Interviewer: The target is a DUF192 domain-containing protein from Betaproteobacteria: MLRACFTVLLIISVLNTAGAENQQLPIMKLSILDHVITVELADTASARMIGLMHRRNLPKNSGMLFVFPAPGIHCMWMKDTVIPLSVAFLDKTGKIINLAEMASETLAPHCSTSAARYALEMNSGWFAARKIKVGDRMIGL

The starting design is a 69-residue minibinder: MSVRDEMKEAMKEFLEFLEKNNIKDKKERFELYKEFLKENSDLIDEFQASGPTEEEAKEFMEFIAKALE

In silico complex, binder last:
């Protein structure tokens, strides 16, 4: 009798975990130089402070858009972040302020060089491969 | 008092909590860190919106590094 109840609970528990992949953060589509990207939106303190920690991979045109509560000098790092990333810091209009390549698990901070409202993290080399530069604008904000 | 003083106090209390309870497992520290972020979400947003200095931002990053050791 107890074994039958245990088996039913295990089946229900497994079914309840299905399809939870997109429920953690909102998803947005954006573009830069006509390159469409899909980003997870990190617009809460919890989402920003966790970022892409422990993420094992990121689809080619997927990233994370960090939305800071106010324009300012903001810093990013790779604490517990096991995939290498590129970061673009964006002003309030979506214009790229500065870019950096960030090696996995490194603690050296990478900061915006002027007031940023957003940071966009993509797979390492994503911006360079598409000739995206300082001054280019993200569309879809 | 100030959002900066409240943030420093919250960070100190969390690190003391980890030490007092002898929490050394990295996975357990990460789960507790996520709870800390949830409990202090408004304070962290207010701190970040206040325009923290580079030194204050580095102090917050050092806290995260210690918490997730």
């Amino acid at each position: 009798m107890l074994r039958a109840c245990f088996t039913v609970l295990l089946i229900i528990s497994v079914l309840n975990t299905a399809g939870a992949e997109n429920q953690q953060l909102p998803i947005m589509k954006l573009s830069i130089l006509d390159h469409v990207i899909t980003v997870e939106l990190a617009d809460t303190a919890s989402a920003r402070m966790i970022g892409l920690m422990h993420r094992r991979n990121l689809p080619k045109n997927s990233g994370m858009l960090f939305v800071f509560p106010a324009p300012g000098i903001h810093c990013m790092w790779m604490k517990d972040t096991v995939i290498p990333l590129s970061v673009a810091f964006l002003d309030k209009t979506g214009k790229i302020i500065n870019l950096a390549e960030m090696a996995s698990e490194t603690l050296a901070p990478h900061c915006s060089t002027s007031a940023a409202r957003y940071a966009l993290e993509m797979n390492s080399g994503w911006f360079a491969a598409r000739k995206i530069k300082v001054g280019d604008r993200m569309i879809g904000l | 008092m100030s959002v900066r003083d409240e943030m420093k106090e919250a960070m100190k209390e969390f690190l003391e909590f980890l030490e007092k309870n002898n929490i050394k497992d990295k996975k357990e520290r990460f789960e507790l860190y996520k709870e800390f972020l949830k409990e202090n979400s408004d304070l962290i947003d207010e701190f970040q919106a206040s325009g923290p200095t580079e030194e204050e931002a580095k102090e917050f990053m050092e806290f995260i590094a210690k918490a997730l050791e």

Where do they meet?

Designer: The binder's second helix lies against the target's Ala45 to His54 stretch and reaches its loop residue Pro69. The third helix covers the target's Cys75, Trp77 and Pro109, also in loops. Every structure and binding outcome here is computed, not measured.

Interviewer: In the binder's second helix, Asp45 forms a salt bridge with target Arg48. What does D45S do?

Designer: Predicted affinity falls sharply, and the mutant has no reliable pose. Serine is short and neutral, so losing the charge pair is the likely cause.

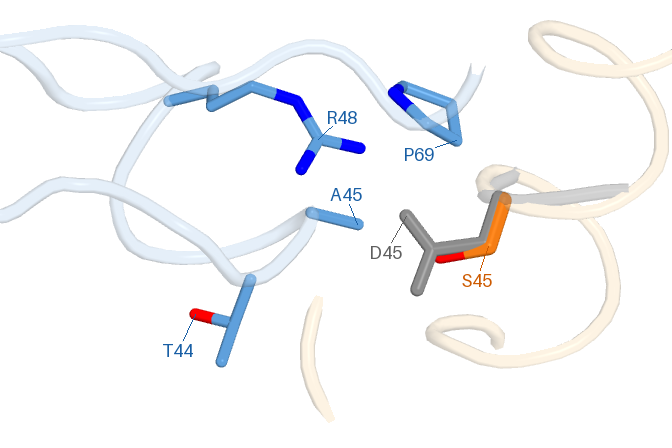
D45S overlaid on the parent's pose, with the old side chain gray, the new one orange, and target residues including Arg48 and Pro69 blue. In every panel, a dashed line is a polar contact in that particular model; the text goes by what most predictions agree on, which may be fewer bonds.

Interviewer: A turn along, binder Gln48 hydrogen-bonds to target Arg48 and rests against target Pro69. What about Q48A?

Designer: It is predicted to weaken binding greatly, and the binder's placement becomes uncertain. Alanine's methyl group cannot make that hydrogen bond and probably falls short of the proline.

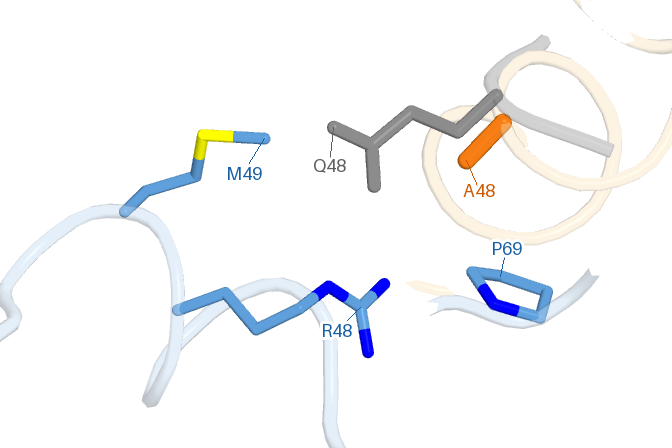
Q48A beside target Arg48, Met49 and Pro69.

Interviewer: F30D replaces a second-helix ring that lies against target His54. How does it fare?

Designer: This mutant is predicted to bind far more weakly. No dependable pose emerges, but a small, charged aspartate presumably cannot replace the ring's broad packing surface.

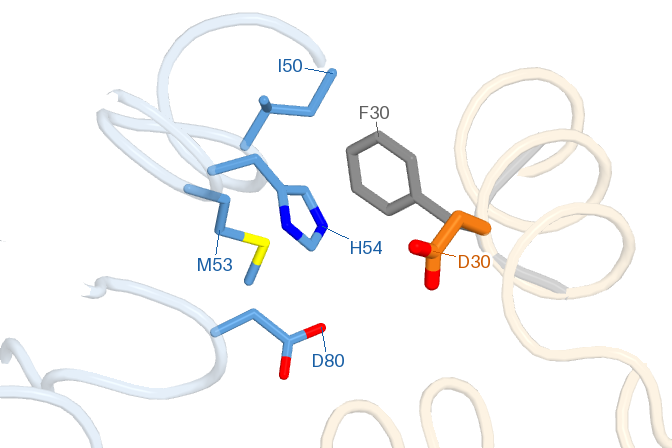
F30D on the parent's pose, near target Ile50, Met53 and His54.

Interviewer: On the same helix, Lys34 leans on target Ile50. What happens with K34Y?

Designer: Predicted affinity drops steeply, leaving the docking unresolved. Lysine's flexible chain may fit around the isoleucine in a way a rigid ring cannot.

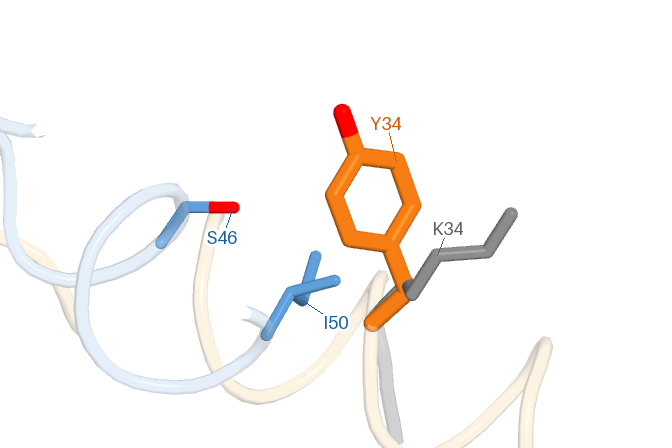
K34Y on the parent's pose, with target Ser46 and Ile50.

Interviewer: And D45Y, which puts tyrosine in place of target Arg48's salt-bridge partner?

Designer: It is predicted to weaken binding severely, with no trustworthy pose. An aromatic ring can stack on arginine, but here that apparently doesn't substitute for a negative charge.

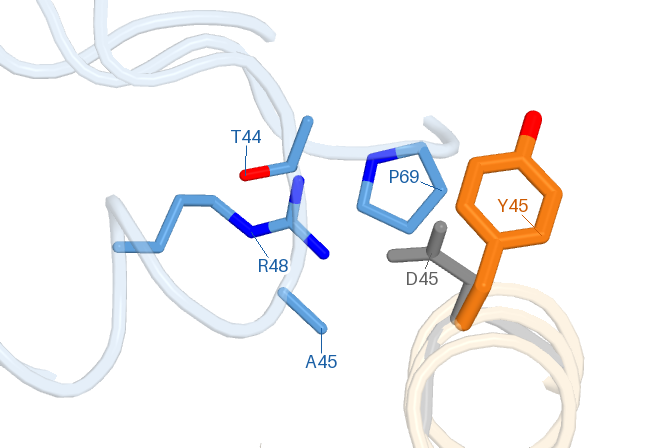
D45Y on the parent's pose, near target Arg48 and Pro69.

Interviewer: Binder Leu37, midway along the second helix, nestles against target Ser46, Met49 and Ile50. What follows from L37R?

Designer: A large fall in predicted affinity. The new contacts are uncertain, though burying a long, charged side chain on this mostly nonpolar patch is probably costly.

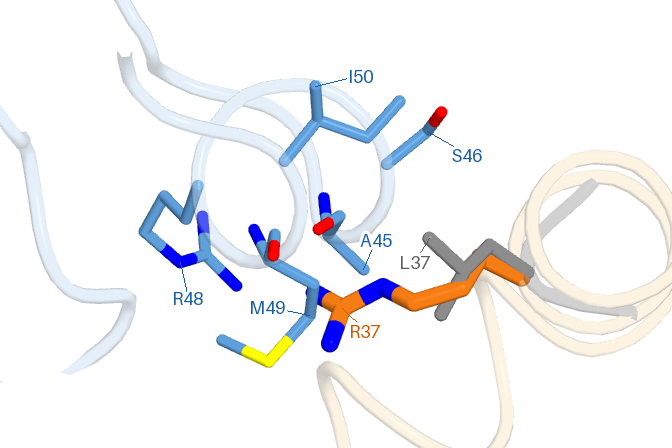
L37R on the parent's pose, among target Ser46, Met49 and Ile50.

Interviewer: D45F swaps the aspartate paired with target Arg48 for a purely hydrophobic ring. What is the result?

Designer: The mutant is predicted to bind much more weakly and cannot be placed reliably. Serine, tyrosine and phenylalanine all fare poorly here, which points to the missing charge more than to size.

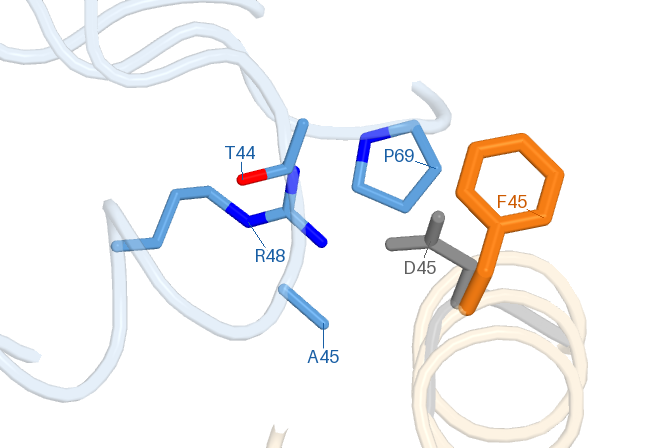
D45F on the parent's pose, by target Ala45, Arg48 and Pro69.

Interviewer: Ser41, in the binder's second helix, only grazes target Ala45. Does S41V matter?

Designer: Predicted affinity falls a long way, and no clear pose remains. So light a contact doesn't explain that, although branched valine might crowd a close approach between helices.

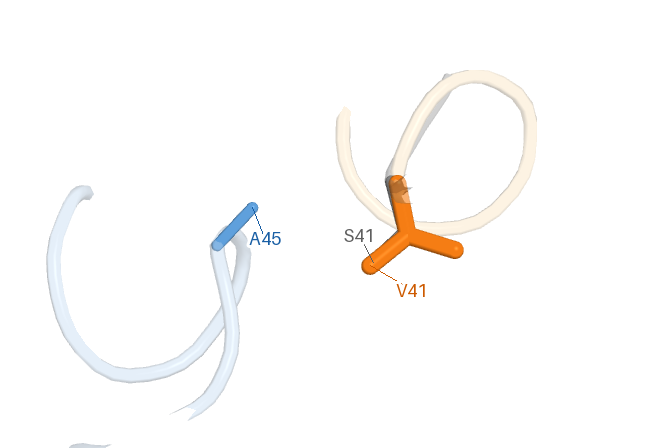
S41V on the parent's pose, opposite target Ala45.

Interviewer: At the end of the binder's third helix, Leu68 touches target Met53 and Lys79. What does L68M do?

Designer: It is predicted to weaken binding. On the target, methionine keeps Met53 but trades Lys79 for Asp80. Binder Tyr33 also loses its hydrogen bond to the backbone of target Met49, suggesting the binder sits differently.

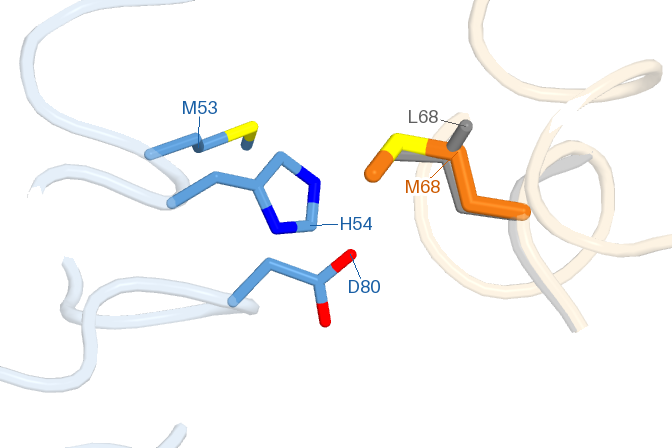
L68M with the parent overlaid on the new pose, near target Met53, His54 and Asp80.

Interviewer: And L68Y, at that same contact with target Met53 and Lys79?

Designer: Predicted affinity falls, and the pose is doubtful. Taken with methionine, this suggests the spot suits leucine's compact, branched shape.

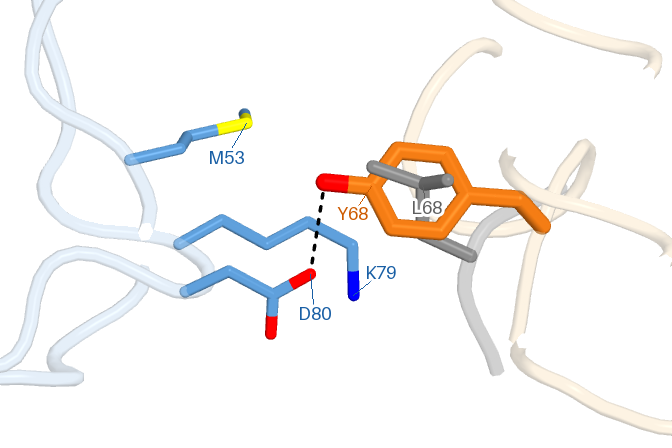
L68Y beside target Met53, Lys79 and Asp80.

Interviewer: Q48F puts a ring where glutamine meets target Arg48 and Pro69. How does that compare with the parent?

Designer: It is predicted to bind more weakly, though the loss is smaller than with alanine. Its placement is unsettled. The ring may preserve some packing, but neither replacement offers glutamine's hydrogen bond.

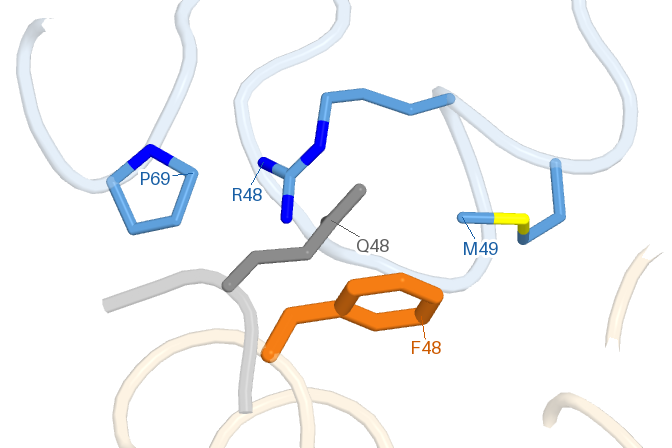
Q48F near target Arg48, Met49 and Pro69.

Interviewer: In the third helix, binder Met61 sits against target Cys75, Trp77 and Pro109. What about M61F?

Designer: This edit is predicted to strengthen binding, so the mutant replaces the starting design as the parent. Phenylalanine keeps those partners and adds target Met76, while binder Asp45 gains contact with target Pro69. The broader ring probably fills this hydrophobic patch more completely.

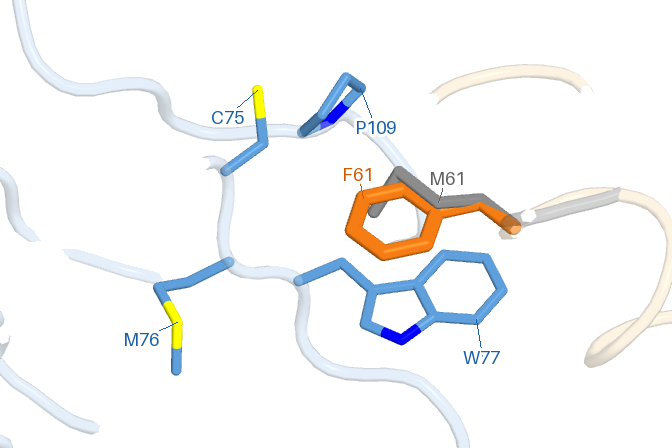
M61F with the earlier binder overlaid on the new pose, among target Cys75, Met76, Trp77 and Pro109.

Interviewer: F30Y adds a hydroxyl to the ring resting on target His54. What does that change?

Designer: Predicted affinity falls. The ring still meets the histidine, but binder Leu32 loses contact with target Val14, and binder Tyr33 loses its hydrogen bond to target Met49's backbone. Accommodating the hydroxyl may shift the helix.

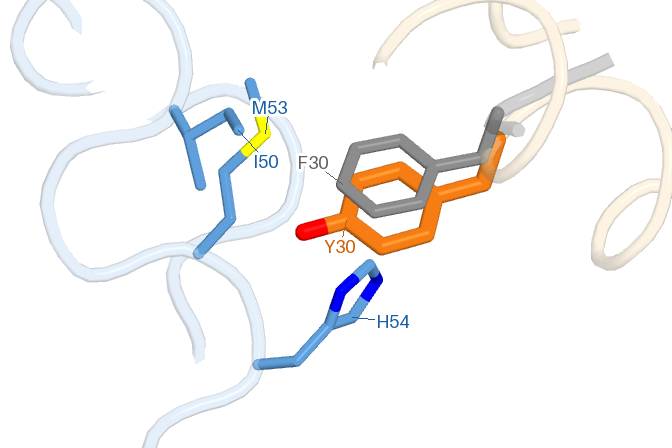
F30Y beside target Ile50, Met53 and His54.

Interviewer: Glu54, in the binder's third helix, has no consistent contact with the target. What comes of E54I?

Designer: The mutant is predicted to bind more tightly and becomes the parent, retaining M61F. Isoleucine reaches target Ile73 and Cys111, a nonpolar surface that likely suits it better than glutamate. Binder Ala57 and Lys58 now meet target Cys75 and Pro109, respectively. These gains apparently outweigh the lost contacts of binder Phe17 with target Ile11 and binder Leu32 with target Val14.

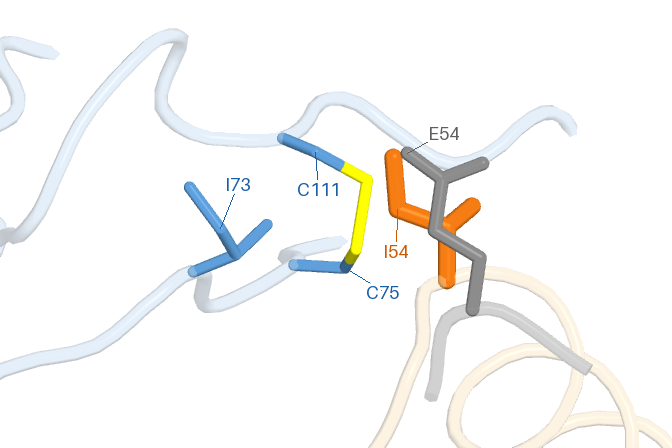
E54I with target Ile73, Cys75 and Cys111.

Interviewer: Phe14, in the binder's first helix, also lacks a regular partner on the target. How does F14L fare?

Designer: Predicted affinity rises, and the edit joins the parent. Leucine only brushes target Leu10, which hardly explains the gain. The smaller side chain might let the binder's helices settle differently.

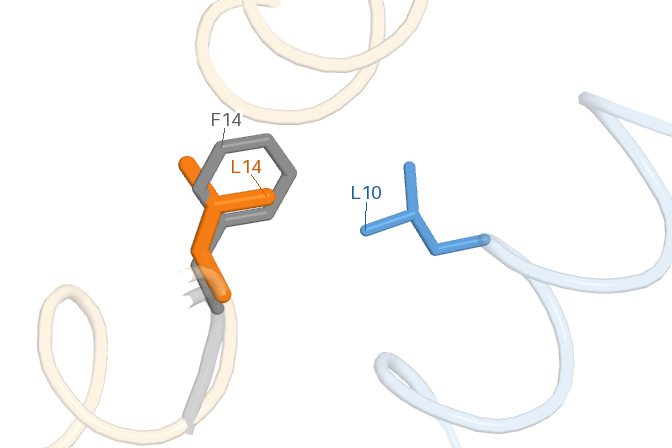
F14L with the earlier binder overlaid on the new pose, near target Leu10.

Interviewer: E9K reverses a charge in the first helix, where Glu9 makes no lasting target contact. What happens?

Designer: Predicted affinity is essentially unchanged, so the parent stays. Lysine finds no stable partner either, probably because the position lies away from the interface.

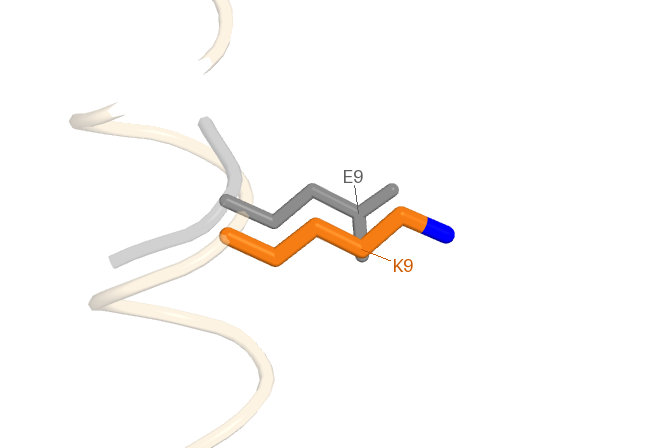
E9K, with no target residue close enough to be drawn.

Interviewer: Which design comes out best overall?

Designer: The one carrying M61F, E54I and F14L. It is predicted to bind far more tightly than the starting design, with a confidently modelled interface.

Its sequence is: MSVRDEMKEAMKELLEFLEKNNIKDKKERFELYKEFLKENSDLIDEFQASGPTIEEAKEFFEFIAKALE

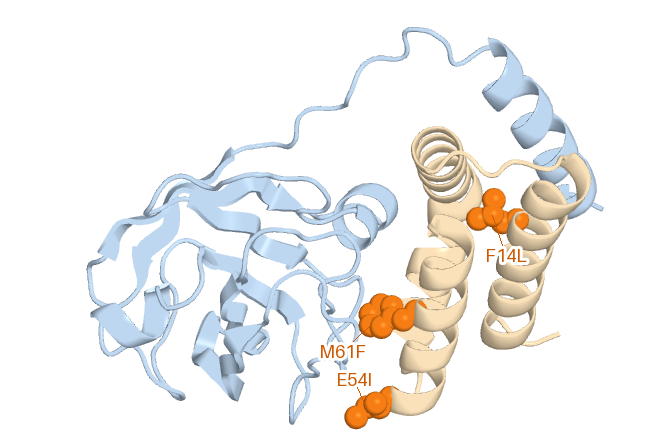
The final complex, with the target pale blue, the binder pale orange, and the side chains from F14L, E54I and M61F as orange spheres.

Interviewer: So what does this target want from a binder?

Designer: On the binder's second helix, the predictions favor specific polar partners for target Arg48: negatively charged Asp45 and hydrogen-bonding Gln48. They also favor close packing, with binder Phe30 on target His54, and binder Lys34 and Leu37 on target Ile50. Binder Tyr33 supplies a hydrogen bond to the target's backbone, and small Ser41 is preferred to valine.

On the third helix, they favor well-fitted hydrophobic side chains: Phe61 against the target's Cys75 to Trp77 stretch and Pro109, Ile54 against target Ile73 and Cys111, and Leu68 against target Met53. Leucine is also preferred at binder position 14, for unclear reasons.

They argue against removing the arginine's polar partners, putting charge at binder positions 30 or 37, and adding bulk indiscriminately. A ring improves predicted binding at binder position 61, but those introduced at 34, 45, 48 and 68 all lower it, as does even an extra hydroxyl at 30.